Side-chain changes in a minibinder against a switchgrass phorbol-ester/DAG-type domain protein

The target, a phorbol-ester/DAG-type domain-containing protein from Panicum virgatum: MAGSYLRHFADPHMLQRLQYSCTASHTCDICLSKLAGRVGYRCNTCNLDIHEYCADSYKPTITFFAHPWHTLQLSRIPRSGVGWVCDLCEEKCPPGSLVYRCIDCLFDAHPRCTRRFPQTIRSSLHPEHDLRMVPSSGHVCGACRTGLPVWQYVCGGCKVRFHIACVKSG

The starting binder, a 67-residue minibinder: RRRFFRRRLKEFKKLLEKAPSFEEYFRIKRLFRFVVYYGFNGSPYSPREERRFRRSLRRLLRRFRRQ

Backbone model:
């Protein structure tokens, strides 16, 4: 029996529901995690693969604190291009994957990054005070000299600064 | 001011579309982030920080006009 089909905003075609084999090499175009052994949705024409959970839980548009002026739309990166970059973690968003983009301003974020990075956090790296995510100049780096992202966590009172990744790993 | 940043926004969009590699896209995007953020919020930078930003922007635009 053919699998069930889903019309989903991420693709213009009907998506086929699949149980991916445990050895499948496919990755989810929304969250970038493996699909091996998981249920997902596929379009053969567009070469799109997404987890069942990701298809259900990620909305077509969102608002996000780092770009409060406009909504972000879940958009597919052209497969023929160089890829885009997530403005939060500064890691590449691969061609063909899905990313939350402000169409007007080209602010981009991995869908997972819109869920991982709160505006305010308490971290073991600086347990005395809350850290607030703020933009940096991008031209001055105290500790690493080249590695500060646009968005970093800062204690307003103490002026200590941290990479977003450092706060999550500590 | 906001009018200055809005004019630069159009230039940055074109530069991003024409970026020949991911490395160049990333470099342009970092400066573009500050144009977008501070163009809509006003400039929270001190005069010194604003001068550094404008200098970096001019260098970037000059480099792309030569190509």

The site spans target strands and loops. It offers nonpolar surfaces around Val85, Cys105 and Leu106, acidic groups at Asp87, Glu90 and Asp108, and a pair of rings at Trp69 and His70. The binder meets it mainly through helix 2, with Lys13 reaching over from helix 1. Below, residues numbered up to 66 belong to the binder, and higher numbers to the target. All structures and outcomes are computational predictions, not measurements. Each variant is built on and compared with the incumbent, the best design so far.

The first variant combines p.Leu9Phe, p.Phe34Ile and p.Phe40His, and is a better predicted binder than the start. In helix 1, Leu9 grazes target Asp104, whereas Phe9 grazes Cys105. In helix 2, Ile34 keeps the packing on Val150 but leaves Ser136 and Ser137, and His40 stays against Trp69 and His70 but leaves Cys105. Binder Lys29 now packs on Leu106, though it also nears the like-charged Arg101. A smaller, polar ring may suit the Trp69 and His70 pair, but no single change can be credited. All three pass into the new incumbent.

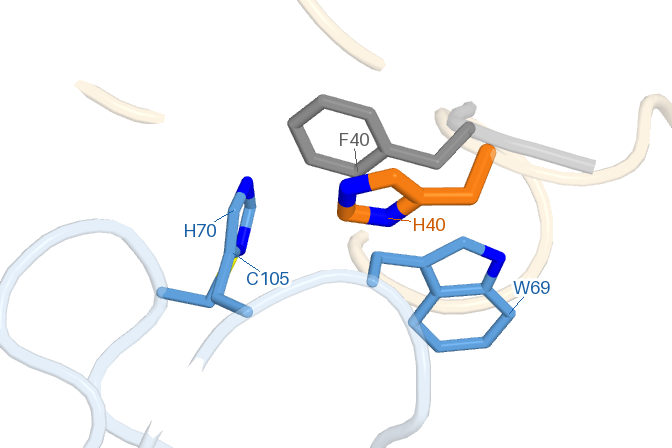
The p.Phe40His change beside target Trp69, His70 and Cys105, with the old side chain gray, the new one orange and target residues blue. Throughout, dashed lines are the polar contacts of just the one model drawn; some don't hold up in repeat predictions, and the text doesn't count them.

The change p.Ala19Gly is predicted to be severely damaging. Ala19, in the loop before helix 2, only brushes target Val82, yet with glycine the binder has no reliable placement. So slight a contact hardly explains this; glycine's flexibility may loosen the loop that positions the helix.

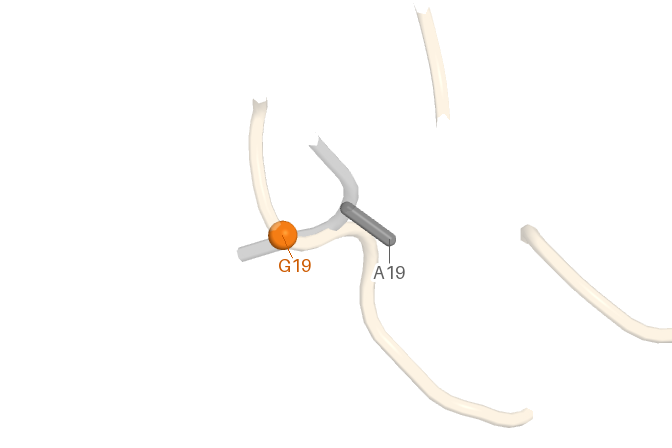
The p.Ala19Gly variant laid onto the earlier design's pose, with no target residue near enough to draw.

Together, p.Arg33Gln, p.Tyr37Leu and p.Gly42Ala score far below the incumbent. In helix 2, Arg33 forms salt bridges with target Asp87 and Glu90, whereas Gln33 here only hydrogen-bonds to Asp87. Tyr37 packs on Trp69 and Pro135, but the shorter leucine settles on Cys105. Loop position 42 has no lasting contact either way. Binder Phe9 gains packing, while Ile34 and Val36 lose theirs and Lys13 loses its hydrogen bond to the Asp104 backbone. Losing the broad tyrosine ring may matter, though the changes cannot be separated.

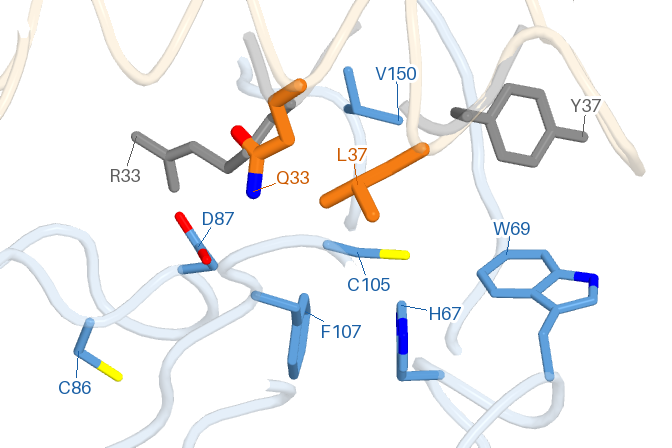
The p.Arg33Gln and p.Tyr37Leu changes among target residues including Trp69, Asp87, Cys105 and Phe107.

A variant carrying p.Pro44Asp scores about level with the incumbent and is not adopted. Neither residue holds a contact from this loop after helix 2, consistent with a peripheral position. Binder Arg33 gains packing on Glu90 and Val150, to no net benefit.

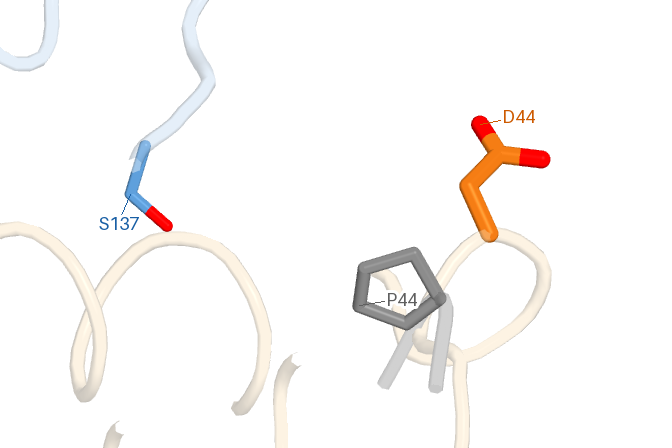
The p.Pro44Asp change near target Ser137.

The combination of p.Phe26Arg, p.Arg33Gln and p.Arg58Glu is predicted to diminish binding. Phe26, in helix 2, packs on target Val85 and Glu90; arginine trades this for a hydrogen bond to the Glu90 backbone. Gln33 rests on Asp87 and Phe107 without the former salt bridges, and position 58 in helix 3 makes no steady contact. The Lys13 hydrogen bond also goes. Uncovering the nonpolar Val85 is one plausible cost.

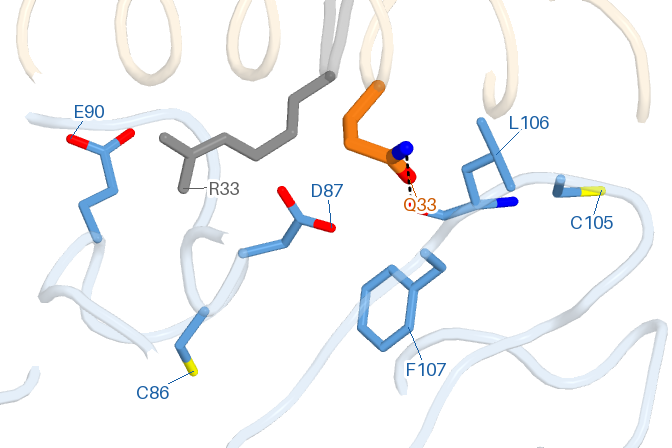
The p.Arg33Gln change with target Asp87, Glu90, Phe107 and their neighbors.

With p.Ala19Met, p.Ser21Asn and p.Val36Ile, the design is a poorer predicted binder. Loop positions 19 and 21 still only skim target Val82, and Ile36 in helix 2 packs on Cys105 as valine does. The added bulk finds no new partners, while the hydrogen bonds from binder Lys13 to Asp104 and Tyr25 to Arg101 disappear, suggesting a subtly disturbed fit.

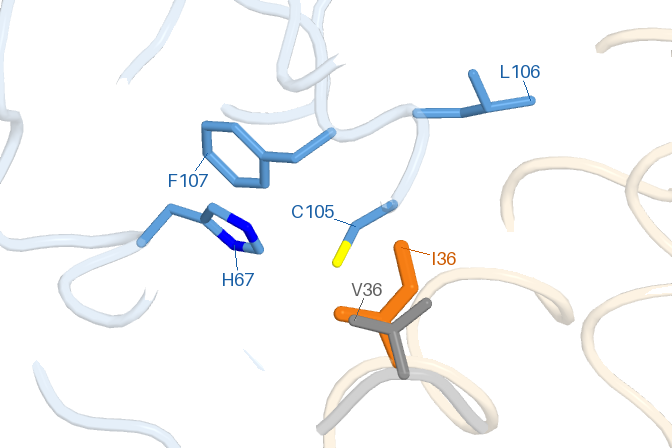
The p.Val36Ile change beside target His67, Cys105, Leu106 and Phe107.

The set p.Phe9Trp, p.Lys29Arg and p.Phe32Val scores below the incumbent. Trp9 packs on target Leu106. In helix 2, Arg29 keeps the salt bridges to Asp87 and Asp108 but lacks lysine's hydrogen bond to the Leu106 backbone, and Val32 reaches only Leu106, where phenylalanine also covers Cys105. The binder shifts, bringing Tyr37 against target His67 and Pro44 against Ser136, but detaching Lys13 and breaking the Tyr25 hydrogen bond. The original lysine and phenylalanine may fit this patch more closely, though neither is tested alone.

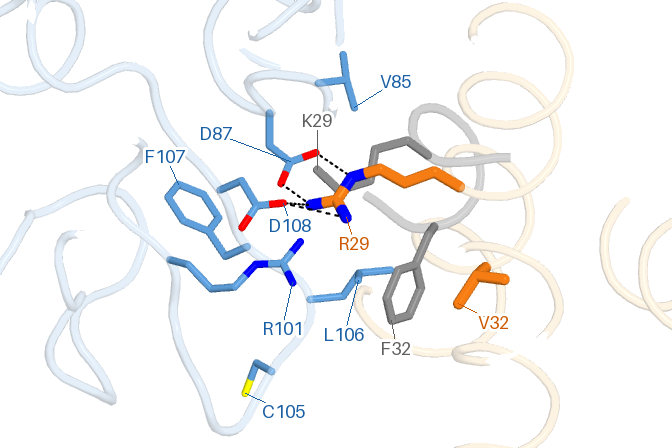
The p.Lys29Arg and p.Phe32Val changes with target residues including Asp87, Cys105, Leu106 and Asp108.

Replacing a helix 3 arginine, p.Arg66Ala, is predicted to be tolerated, with essentially no effect. Neither side chain engages the target, so this charge appears dispensable. The incumbent stays.

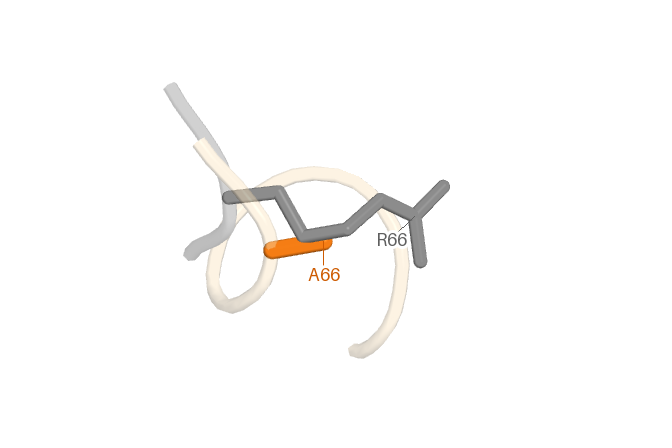
The p.Arg66Ala change, with no target residue within drawing range.

The conservative change p.Val35Ile is predicted to be damaging. Position 35 lies in helix 2 but has no steady target contact with either residue. Binder Phe9 gains packing on Cys105, while Lys13 and Tyr25 lose their hydrogen bonds. The extra carbon may alter the binder's internal packing and so displace these residues.

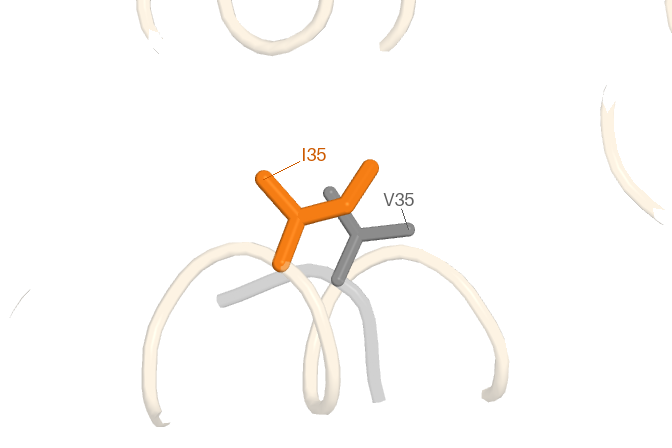
The p.Val35Ile change, with no target residue close enough to show.

A variant with p.Phe22Asn, p.Arg30Glu and p.Pro44Gln is a much poorer predicted binder. It cannot be placed with confidence, so only the old contacts offer clues. Phe22, at the start of helix 2, packs on target Val85 and Lys92, a role the small, polar asparagine would fill poorly. Arg30 pairs with Glu90, which glutamate would be expected to repel. Pro44 has no steady contact to lose.

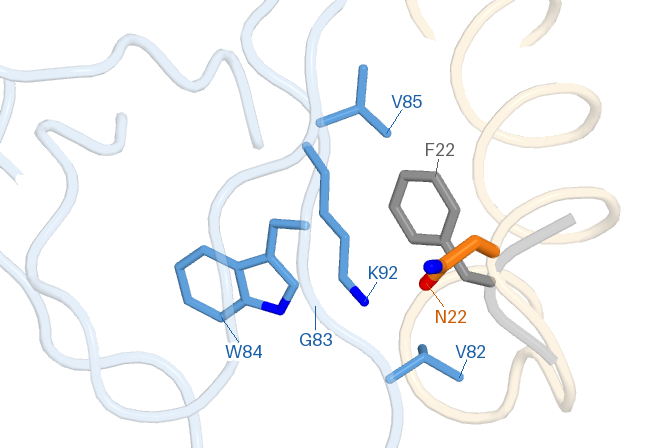
The p.Phe22Asn change near target Val82, Trp84, Val85 and Lys92.

Combining p.Ser21Met, p.Phe22Leu and p.Tyr25Glu is predicted to diminish binding sharply. No dependable pose emerges. Ser21 merely skims target Val82, but Phe22 covers Val85 and Lys92, and Tyr25 in helix 2 packs on Val82, Trp84 and Val85 while hydrogen-bonding to Arg101. Removing both rings and bringing a charge to this largely nonpolar surface probably undoes an anchor.

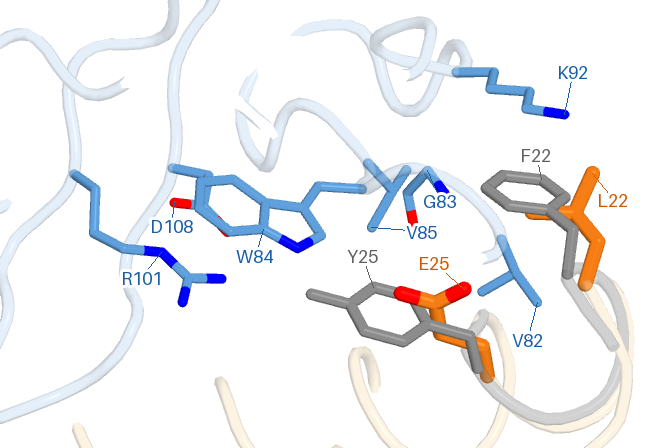
The p.Tyr25Glu and p.Phe22Leu changes laid onto the earlier design's pose, with target residues including Val82, Trp84, Val85, Lys92 and Arg101.

The change p.Tyr38Ile scores below the incumbent. From helix 2, Tyr38 hydrogen-bonds to target Ser137, whereas isoleucine, shorter and without a hydroxyl, makes no lasting contact. Binder Lys29 also loses its packing on Leu106. Tyrosine's reach and polar tip appear useful here.

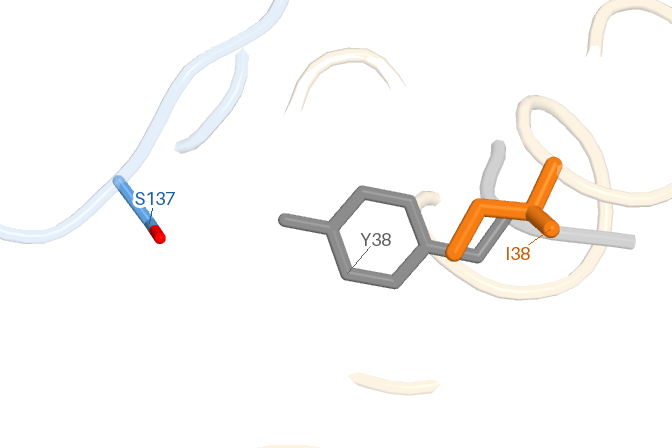
The p.Tyr38Ile change beside target Ser137.

In helix 1, p.Lys13Trp makes a poorer predicted binder. Lysine packs on target Leu106 and hydrogen-bonds to the Asp104 backbone; tryptophan packs on both but forms no such bond. Extra nonpolar surface apparently cannot replace a flexible, well-placed donor.

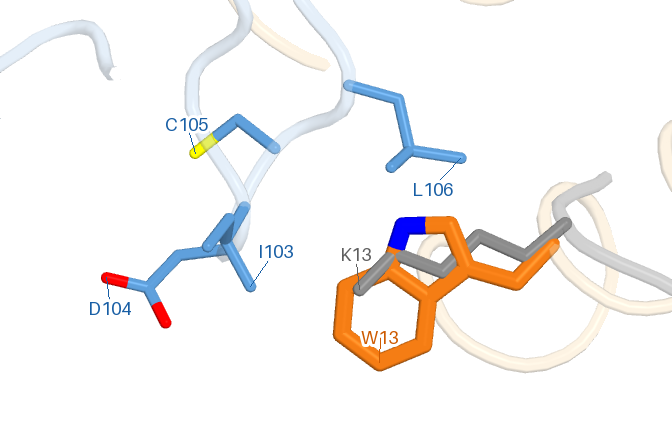
The p.Lys13Trp change with target Ile103, Asp104, Cys105 and Leu106.

The neighboring change p.Lys14Glu is predicted to be advantageous and joins the incumbent. Neither residue holds a target contact, so the interface does not explain the gain. In such a positively charged binder, glutamate may ease internal repulsion and steady helix 1.

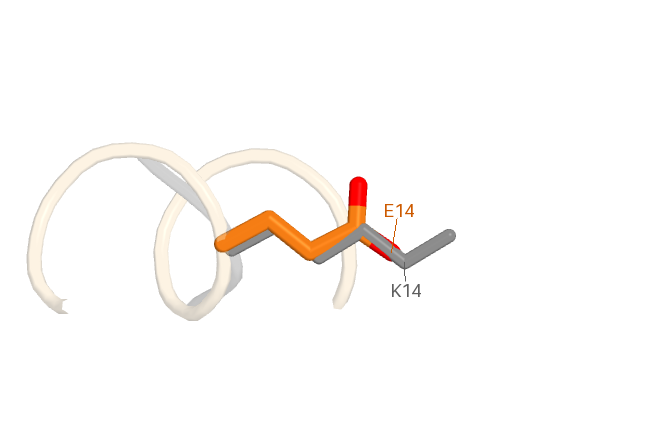
The p.Lys14Glu change, with no target residue near enough to draw.

Made alone, p.Arg33Gln is predicted to boost binding and is carried forward. Arginine's salt bridges and its hydrogen bond to the Asp87 backbone are lost. Instead, glutamine packs on target Asp87 and Phe107 and hydrogen-bonds to the backbone of Cys105 and Leu106, while binder Arg30 gains packing on Pro149 and a hydrogen bond to the Gly147 backbone. A shorter, neutral amide seems to fit the target's main chain well. Both earlier Gln33 variants lack these backbone bonds, and their accompanying changes probably mask the benefit.

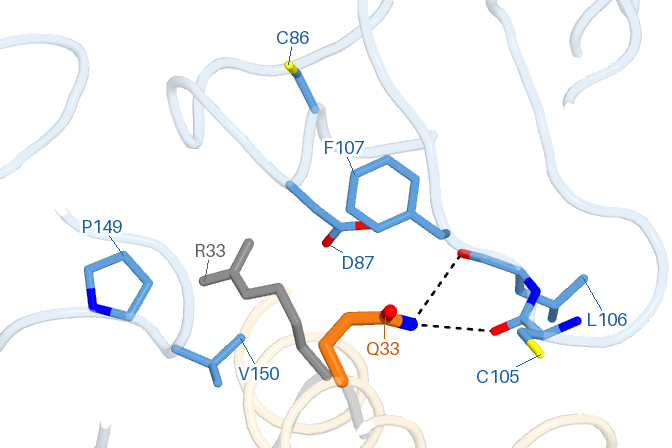
The p.Arg33Gln change among target residues including Asp87, Cys105, Leu106 and Phe107.

At the same position, p.Gln33Val scores far below the new incumbent. Valine keeps the packing on target Asp87 but misses Phe107, and its side chain cannot hydrogen-bond. The new Arg30 contacts vanish too. Being smaller than arginine is evidently not enough: the position seems to need glutamine's reach and polarity.

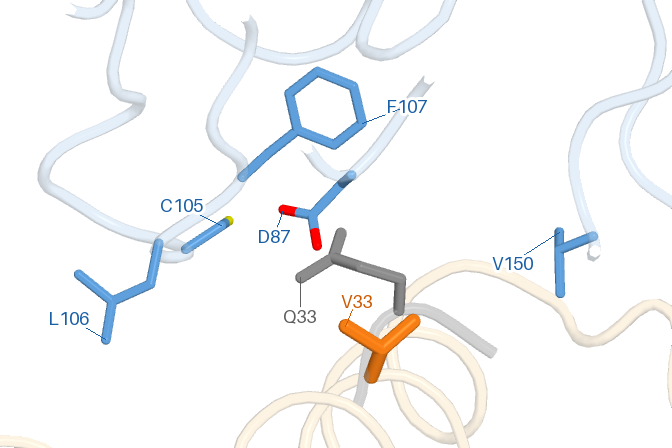
The p.Gln33Val change with target Asp87, Cys105, Leu106, Phe107 and Val150.

On this incumbent, p.Pro44Asp is predicted to diminish binding, although it is neutral on the earlier one. The loop residue still has no steady contact, so the difference is unexplained. A tolerated change need not stay tolerated in another background.

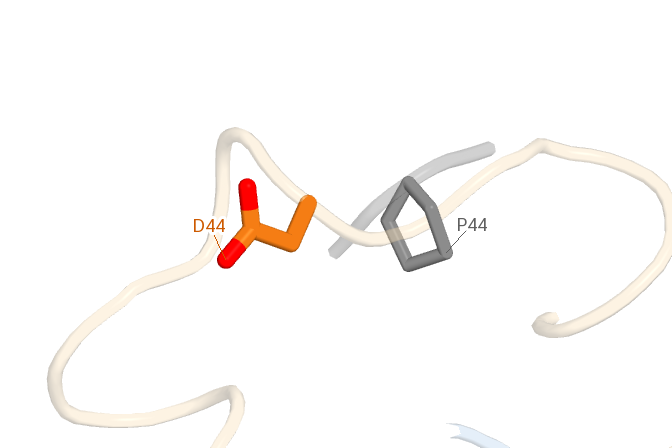
The p.Pro44Asp change, with no target residue close enough to show.

By itself, p.Phe26Arg gives a far poorer predicted binder. Packing on target Val85 and Glu90 again gives way to a hydrogen bond with the Glu90 backbone. Binder Phe9 and Asn41 gain packing, but hydrogen bonds are lost from Lys13 to Asp104, Tyr25 to Arg101 and Gln33 to Cys105. The ring appears to seat the helix in a way that arginine cannot, even beside an acidic residue. This change probably also contributes to the earlier loss in combination.

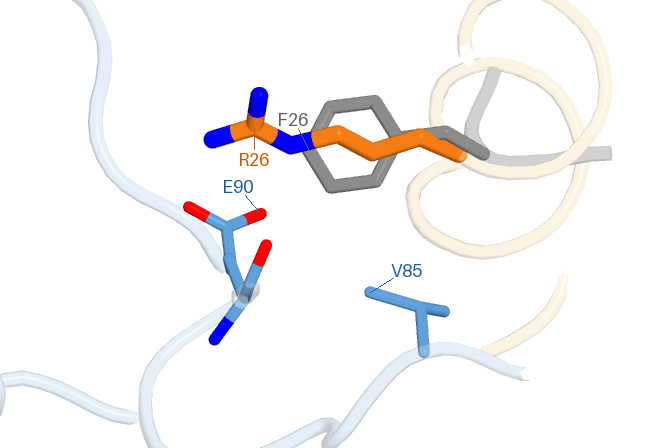
The p.Phe26Arg change beside target Val85 and Glu90.

The best design overall carries p.Leu9Phe, p.Lys14Glu, p.Arg33Gln, p.Phe34Ile and p.Phe40His. It is a far better predicted binder than the start, with a confidently modelled interface.

Its sequence: RRRFFRRRFKEFKELLEKAPSFEEYFRIKRLFQIVVYYGHNGSPYSPREERRFRRSLRRLLRRFRRQ

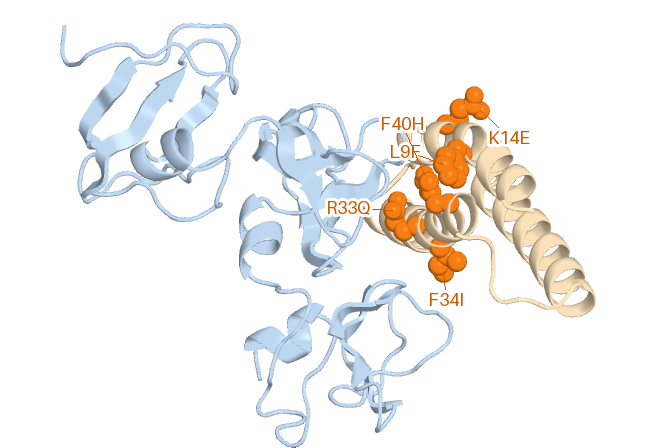
The whole final complex, with the target pale blue, the binder pale orange and side chains that differ from the start as orange spheres.

The predictions favor a binder helix that lays aromatic rings at positions 22, 25 and 26 around target Val85, with the clearest evidence for Phe26. They favor glutamine at 33 for the Cys105 and Leu106 backbone, lysine at 13 for the Asp104 backbone, and tyrosine at 38 for Ser137. On less direct evidence, they support Lys29 against Asp87 and Asp108, Arg30 against Glu90, Phe32 over Cys105 and Leu106, and Tyr37 and His40 at Trp69. Away from the interface, glutamate is preferred to lysine at 14.

The predictions disfavor trading the interface rings for charged or smaller residues, replacing the hydrogen-bonding side chains at 13, 33 and 38 with hydrophobic ones, and introducing glycine at 19, isoleucine at 35 or, in the best design, aspartate at 44. The acidic residues of this target do not simply call for more arginine: close nonpolar packing and well-placed hydrogen bonds to its backbone fare better in the models.